# Designing a minibinder against a Nocardia GAF domain-containing protein

The target is a GAF domain-containing protein from Nocardia.

Target sequence: MGIDYSIPCRRLLTEVAASRVTVRLVDESGFPELVTEQCAAGVPSMRTASRINPADFPTYRHLVETGELLVQSDTRTDPIRPPRSLIDELRVYAQILAPIRHRGEVVGTLSVHFQDHPRQFSDADVAAVRGCRDHIESTLAR

Starting binder sequence: SARRRLYNRLVDMLARNRERLLAMAPPGSEAGRAIEDGLARAERYREAVARGEATDAEAESIFEVFSFLFI

Predicted starting complex, target first:
């Protein structure tokens, strides 16, 4: 019996009123495959966006180096800069990112996006994201 | 360091996925040329790592091209 990543991600989407929740997991070649994308009504899929933009690479680096959630109330001013296309193209002005680990290594990312507005996140918001990440990790451990 | 291990893993992934990455952009496009240039810089970075000459700045510039993989 397999666990469907879409179910916990759809639940998280509604719990925190996010615009989008994605999970990326590395495949056999190390490529970060988008294994689920859950979008709120009217939010376009990232699968149709394919842009190469100059950007800092610090958000993913931060997740790998710390192993901790990254909570960005305003992506446009956060010193740990996300890729420019996230802000300019996707208009994600707030996000929570969580590393997904397997056997001590970061093998993916749970991303929770909030479009058009910055956001003050509650402890409950952060806990919901952490719970979803922990659930996904437990599935990988099986 | 965790950062250098990350860069090395990512550069290896880019090499293993060269054709896949090139196919993500229209033939003859500016995006396609940027991917091709980024892949060439990634190969030079791998060689520089082997010689002990790699810099974090060069790695970061490569992943500016490929940052769309991490959204």
């Amino acid at each position: 019996m397999g666990i469907d990543y879409s179910i916990p991600c759809r639940r998280l989407l509604t719990e925190v009123a996010a615009s989008r929740v994605t999970v990326r997991l590395v495949d056999e070649s190390g490529f970060p495959e988008l294994v689920t994308e859950q979008c709120a009504a009217g939010v376009p899929s990232m699968r149709t966006a394919s842009r190469i933009n100059p950007a800092d690479f610090p958000t993913y680096r931060h997740l790998v180096e710390t192993g901790e959630l990254l909570v960005q109330s305003d992506t446009r001013t956060d010193p740990i800069r996300p890729p420019r296309s996230l802000i300019d193209e996707l208009r994600v002005y707030a996000q929570i990112l969580a590393p997904i680990r397997h056997r001590g290594e970061v093998v993916g990312t749970l991303s929770v996006h909030f479009q058009d507005h910055p956001r003050q996140f509650s402890d409950a918001d952060v806990a919901a994201v952490r719970g979803c990440r922990d659930h996904i990790e437990s599935t990988l451990a099986r | 360091s965790a950062r250098r291990r990350l860069y090395n893993r990512l550069v290896d992934m880019l090499a293993r996925n060269r054709e896949r990455l090139l196919a993500m952009a229209p033939p003859g496009s500016e995006a396609g040329r940027a991917i091709e240039d980024g892949l060439a810089r990634a190969e030079r970075y791998r060689e520089a790592v082997a010689r002990g000459e790699a810099t974090d700045a060069e790695a970061e510039s490569i992943f500016e091209v490929f940052s769309f993989l991490f959204i």

All structures and binding outcomes described here are computational predictions, and none has been measured.

## Contacts at target Ile52, Tyr60 and Phe31

The starting design serves as the first reference, the best design so far against which a variant is compared. The first variant carries p.Ala34Arg in binder helix 2, where the alanine only grazes target Ile52. The substitution is predicted to be neutral and is not kept. The arginine reaches target Pro54, while binder Ala31 meets target Ile52 and binder Ser67 meets target Ala55. Added contacts evidently need not improve a design.

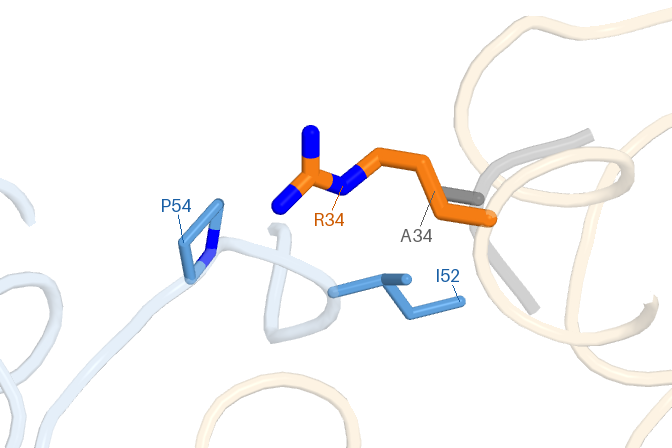
Close-up of p.Ala34Arg, with the old side chain in gray, the new one in orange and target Ile52 and Pro54 in blue. Dashes in these pictures mark polar contacts in a single prediction; only those that persist from model to model count as bonds in the text.

In helix 1, p.Leu6Phe replaces a leucine that rests against target Tyr60, Arg61 and Val64. Computed binding holds steady, and the leucine stays. The ring touches target Tyr60 and Val64 but not Arg61. Among other shifts, binder Arg5 gains a salt bridge to target Glu105 and binder Leu10 leaves target Phe57, so gains and losses may cancel.

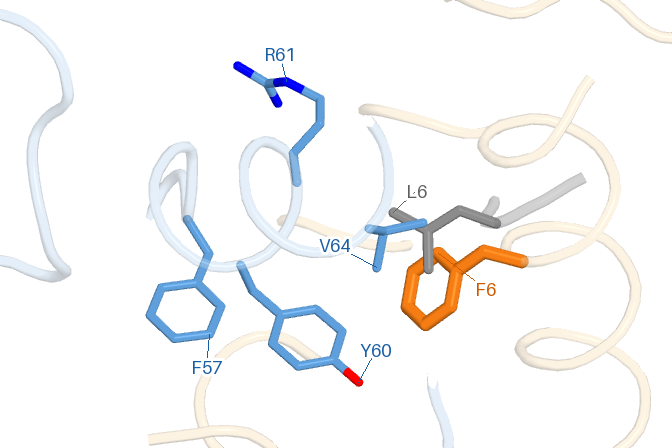
Close-up of p.Leu6Phe with target Phe57, Tyr60, Arg61 and Val64.

The substitution p.Phe68Trp enlarges a helix 3 ring that lies against target Ile52. The variant comes out level with the reference in the prediction and is set aside. Tryptophan touches the same isoleucine, as binder Ala31 now does, suggesting that the larger ring fits but adds little.

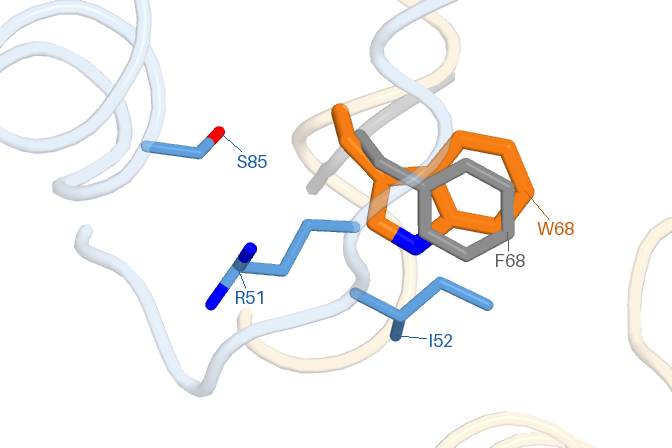
The p.Phe68Trp site with target Arg51, Ile52 and Ser85.

Binder Leu21, in helix 1, contacts target Phe31, and p.Leu21Arg gives it a long, charged side chain. Computed binding goes down sharply, so the leucine is retained. No reliable model of this complex emerges, which leaves its contacts unknown. A charge may be poorly tolerated at this hydrophobic contact, but that is conjecture.

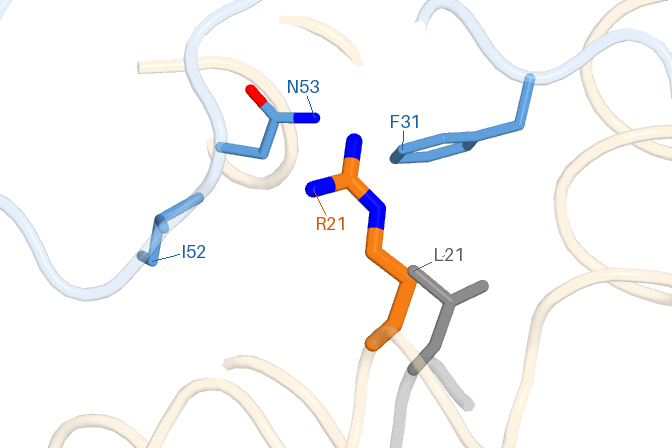
The p.Leu21Arg site with target Phe31, Ile52 and Asn53.

## Helix 3 at target Arg61 and Pro83

The next variant, p.Glu60Asp, shortens a binder side chain that forms a salt bridge with target Arg61. Predicted binding is essentially unchanged, and the reference stands. Aspartate makes the same bridge, so the pairing appears to tolerate either length.

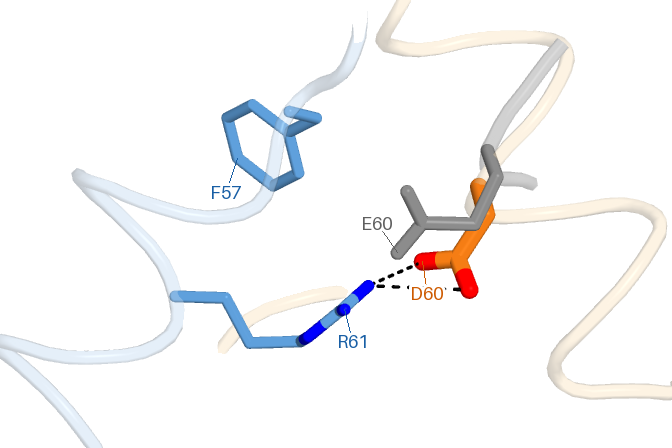
Close-up of p.Glu60Asp with target Phe57 and Arg61.

Further along helix 3, p.Ser67Gly removes a side chain that touches target Pro83. This variant comes out ahead in the prediction and becomes the reference. Glycine only skims target Ala55, Phe57 and Pro83, but binder Tyr7 now packs against target Phe57 and Arg61 and hydrogen-bonds to the latter. Binder Glu64 is no longer close to the like charge of target Asp56, although binder Leu6 loses target Tyr60. Glycine usually destabilizes a helix, but here the space it frees may let the binder settle more favorably.

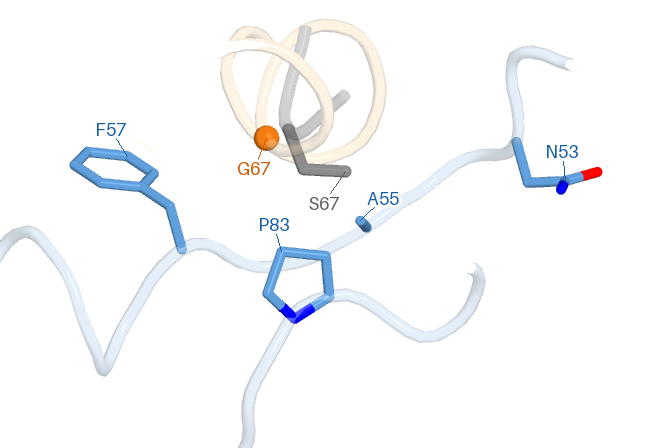
The p.Ser67Gly site with target Asn53, Ala55, Phe57 and Pro83.

On this new reference, p.Gly67Leu places a large hydrophobic side chain where glycine makes only glancing contact. It underperforms badly in silico, and glycine stays. Leucine does pack against target Ala55, Phe57 and Pro83, but its bulk may keep the helix from seating well. A lightly touching residue does not always mark a cavity to be filled.

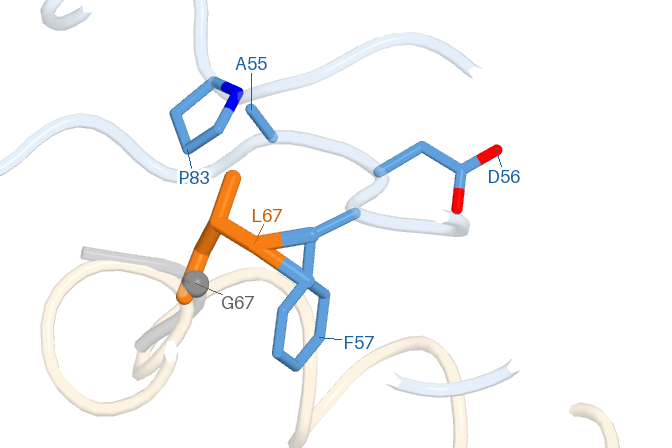
Close-up of p.Gly67Leu with target Ala55, Asp56, Phe57 and Pro83.

## Helix 1 and binder position 67

Binder Leu6 now lies against target Arg61 and Val64, and p.Leu6Glu makes it acidic. The substitution is predicted to be strongly deleterious and is dropped. Glutamate forms no salt bridge with target Arg61 and scarcely reaches target Tyr60 and Val64, while binder Arg3 and Tyr7 stop packing against that arginine. The patch seems to call for nonpolar surface despite the positive charge nearby.

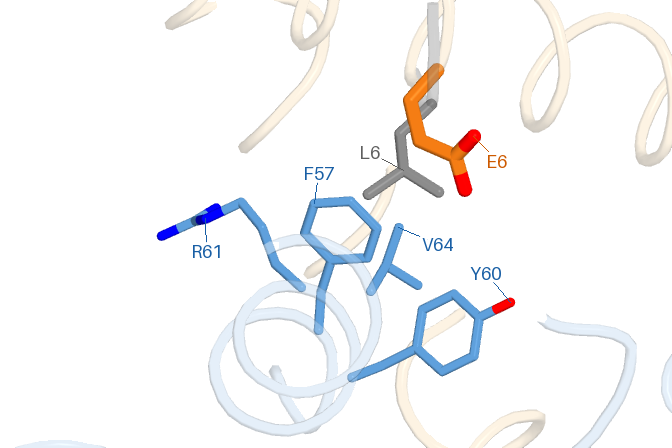
The p.Leu6Glu site with target Phe57, Tyr60, Arg61 and Val64.

The substitution p.Arg20Ile replaces a helix 1 arginine that forms salt bridges with target Asp27 and Glu33 and leans on target Phe31. The variant falls far behind in the prediction, so arginine remains. Isoleucine makes no lasting contact with the target, probably because it has neither the reach for the ring nor the charge for the acids.

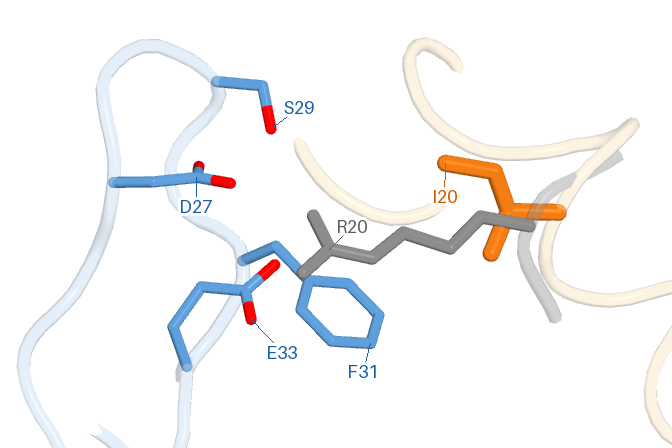
Close-up of p.Arg20Ile with target Asp27, Ser29, Phe31 and Glu33.

Back in helix 3, p.Gly67Val puts a short, branched side chain on the glycine that skims target Ala55, Phe57 and Pro83. Computed binding goes down steeply, and the reference is unchanged. Valine packs against target Ala55 and Pro83. Together with the serine and leucine results, this suggests that the site has little room for a side chain.

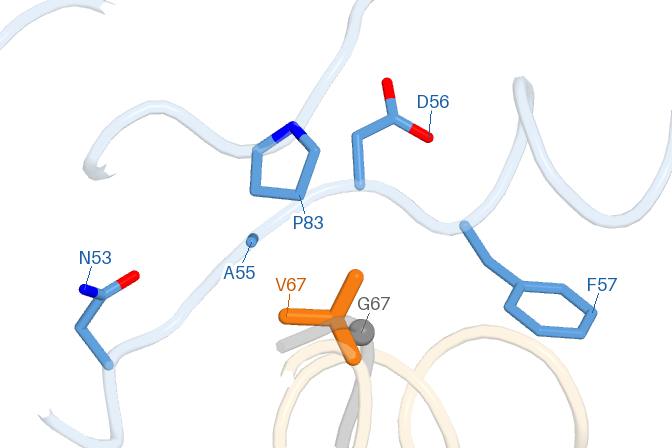
The p.Gly67Val site with target Asn53, Ala55, Asp56, Phe57 and Pro83.

With p.Arg20Tyr, an aromatic ring replaces the arginine that engages target Asp27, Phe31 and Glu33. The variant underperforms in silico and is not adopted. Tyrosine keeps the contact with target Phe31, but the salt bridges disappear and binder Leu21 comes off that ring. The setback is smaller than with isoleucine, which suggests that both packing and charge matter here.

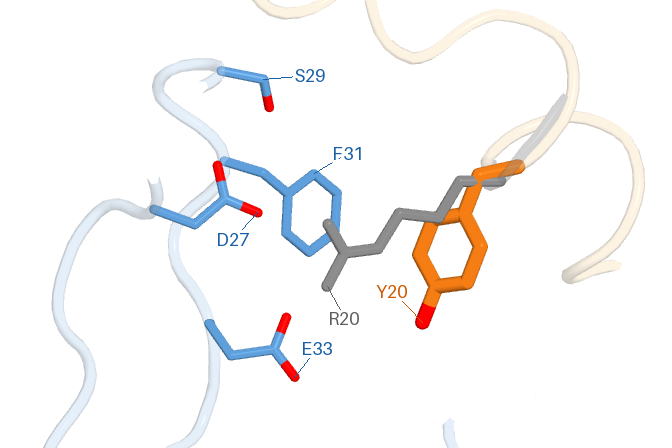
Close-up of p.Arg20Tyr with target Asp27, Ser29, Phe31 and Glu33.

## Helix 3 and the loop before it

Binder Glu64 meets the target through a hydrogen bond between its backbone and that of target Ala55. The substitution p.Glu64Phe is predicted to be beneficial, and it joins p.Ser67Gly in the reference. Phenylalanine preserves the hydrogen bond and lies across target Pro54, Ala55 and Asp56. Helix 1 contacts shift too: binder Arg5 pairs with target Glu105 and binder Leu6 regains target Tyr60, while binder Tyr7 and Leu10 leave target Phe57. The gain could reflect the new packing, the removal of an acid facing a loop that is itself acidic, or both.

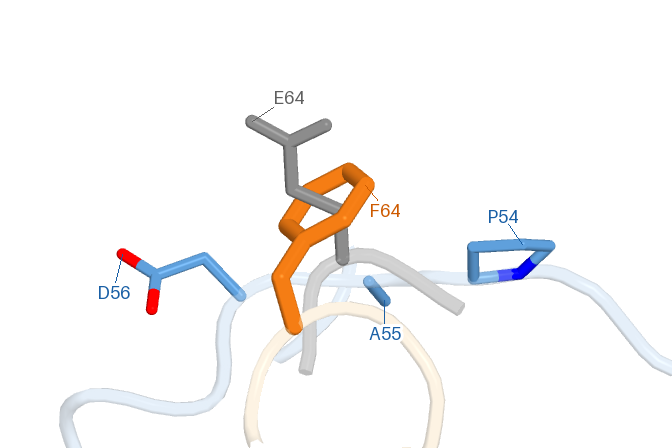
The p.Glu64Phe site with target Pro54, Ala55 and Asp56.

In a binder loop, p.Glu53Leu changes a residue with no persistent target contact. Computed binding stays about where it was, and the substitution is not carried forward. Leucine does not engage the target either, which likely explains the indifference.

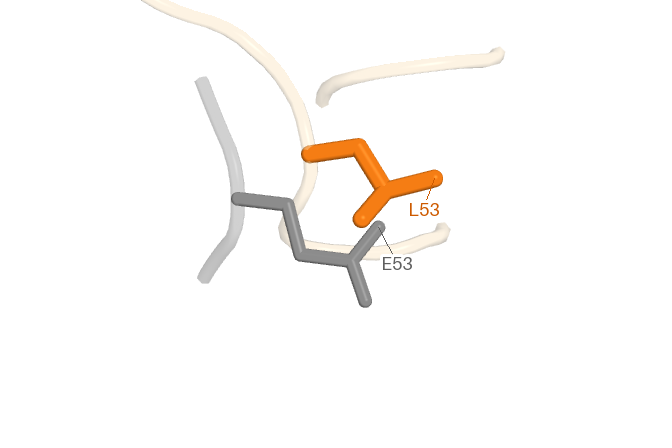
Close-up of p.Glu53Leu, with no target residue near enough to be drawn.

Binder Phe63 sits against target Phe57, Tyr60 and Arg61, and p.Phe63Ile trades its ring for a smaller aliphatic group. The variant comes out behind in the prediction, so phenylalanine is kept. Of those partners, isoleucine retains only Phe57, and the bridge from binder Arg5 to target Glu105 is also lost. It seems unable to span the surface that the ring covers.

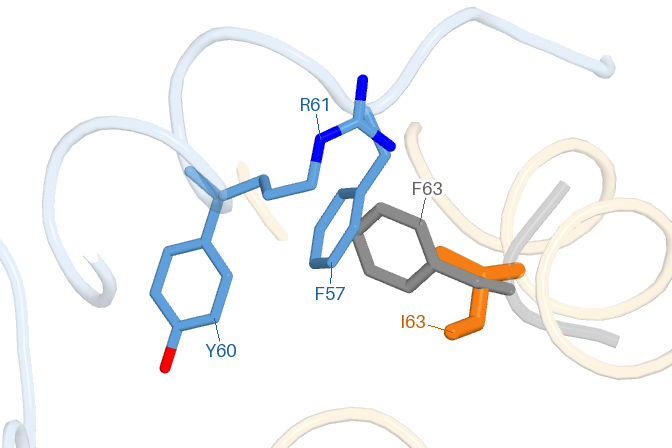
The p.Phe63Ile site with target Phe57, Tyr60 and Arg61.

The substitution p.Phe63Glu exchanges the same ring, with the same partners, for an acid. It is predicted to be neutral, leaving the reference in place. Glutamate packs against target Asp56 and Phe57, hydrogen-bonds to the backbone of the latter and forms a salt bridge with target Arg61. These polar interactions, which isoleucine cannot offer, may offset both the lost ring and the nearby negative charge of target Asp56.

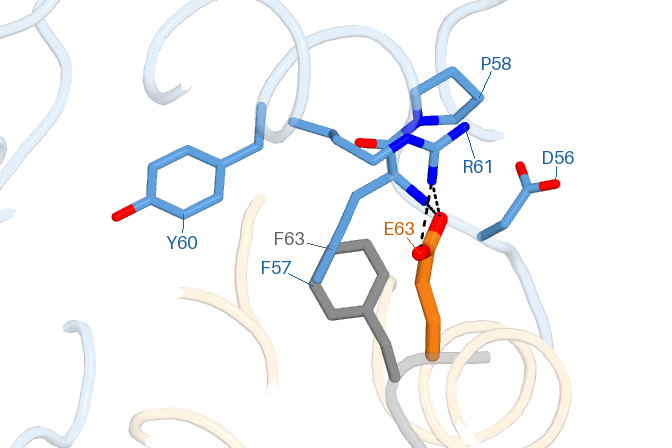
Close-up of p.Phe63Glu with target Asp56, Phe57, Pro58, Tyr60 and Arg61.

Next door, p.Phe64Val shrinks the side chain that covers target Pro54, Ala55 and Asp56. The variant roughly matches the reference in silico, and phenylalanine stays. Valine gives up that packing, but its backbone hydrogen-bonds to the backbones of target Ala55 and Asp56, and binder Ala31 and Ala34 move against target Pro54. The ring therefore appears dispensable: either these contacts compensate, or much of the earlier gain comes from replacing glutamate with a nonpolar residue.

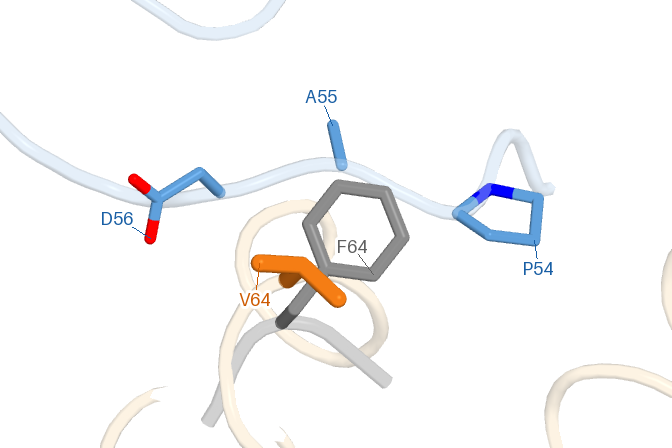
The p.Phe64Val site with target Pro54, Ala55 and Asp56.

## Helix 1 at target Tyr60 and Val64

The substitution p.Leu6Phe now returns in a binder carrying Phe64 and Gly67, where the leucine touches target Tyr60, Arg61 and Val64. Computed binding goes up, and the variant becomes the reference. As before, the ring rests on target Tyr60 and Val64. Binder Arg9 adds packing against target Glu105, while binder Phe63 loses target Arg61 and binder Phe70 loses target Phe57. These contacts do not clearly explain the gain. The intervening substitutions may have changed how the binder sits, allowing a once neutral change to help.

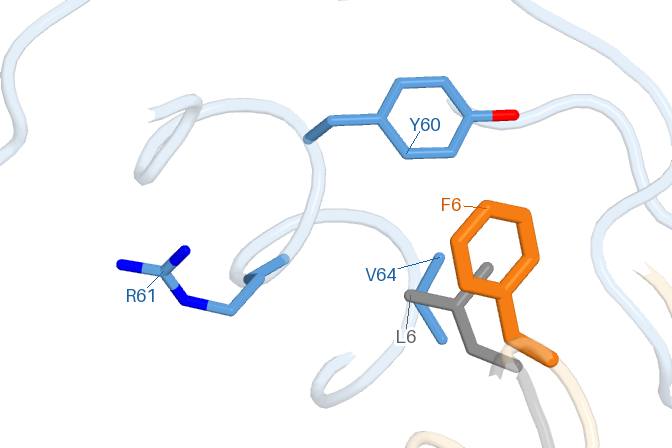
Close-up of p.Leu6Phe with target Tyr60, Arg61 and Val64.

## The whole interface

The best design combines p.Leu6Phe, p.Glu64Phe and p.Ser67Gly. It comes out far ahead of the starting design in the prediction, and its interface is modelled with confidence.

Final binder sequence: SARRRFYNRLVDMLARNRERLLAMAPPGSEAGRAIEDGLARAERYREAVARGEATDAEAESIFFVFGFLFI

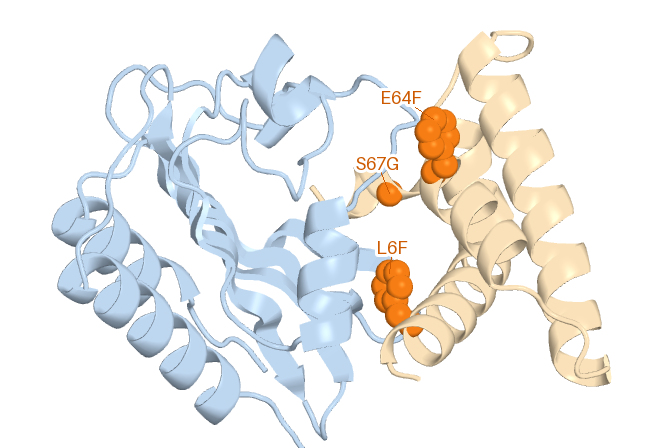
The final complex, with the target in pale blue, the binder in pale orange and the side chains that differ from the start as orange spheres.

On binder helix 1, the predictions favor a hydrophobic residue at position 6 against target Tyr60 and Val64, with phenylalanine preferred once Phe64 and Gly67 are present. They also favor arginine at position 20, which in the final model both packs against target Phe31 and pairs with target Glu33.

On helix 3, they favor glycine at position 67 and a nonpolar residue, phenylalanine or valine, at position 64 beside target Ala55. Position 63 accepts either a phenylalanine against target Phe57 and Tyr60 or a glutamate that pairs with target Arg61, and position 68 accepts phenylalanine or tryptophan against target Ile52. Other modelled contacts remain untested by substitution, including those of binder Met13, Asn17 and Leu69 with target Phe31, and of binder Ile71 with target Arg24, Met46, Phe57 and Pro83.

The predictions weigh most heavily against leucine or valine at binder position 67, glutamate at 6, isoleucine at 20 and arginine at 21. Tyrosine at 20 and isoleucine at 63 are also disfavored, though less severely.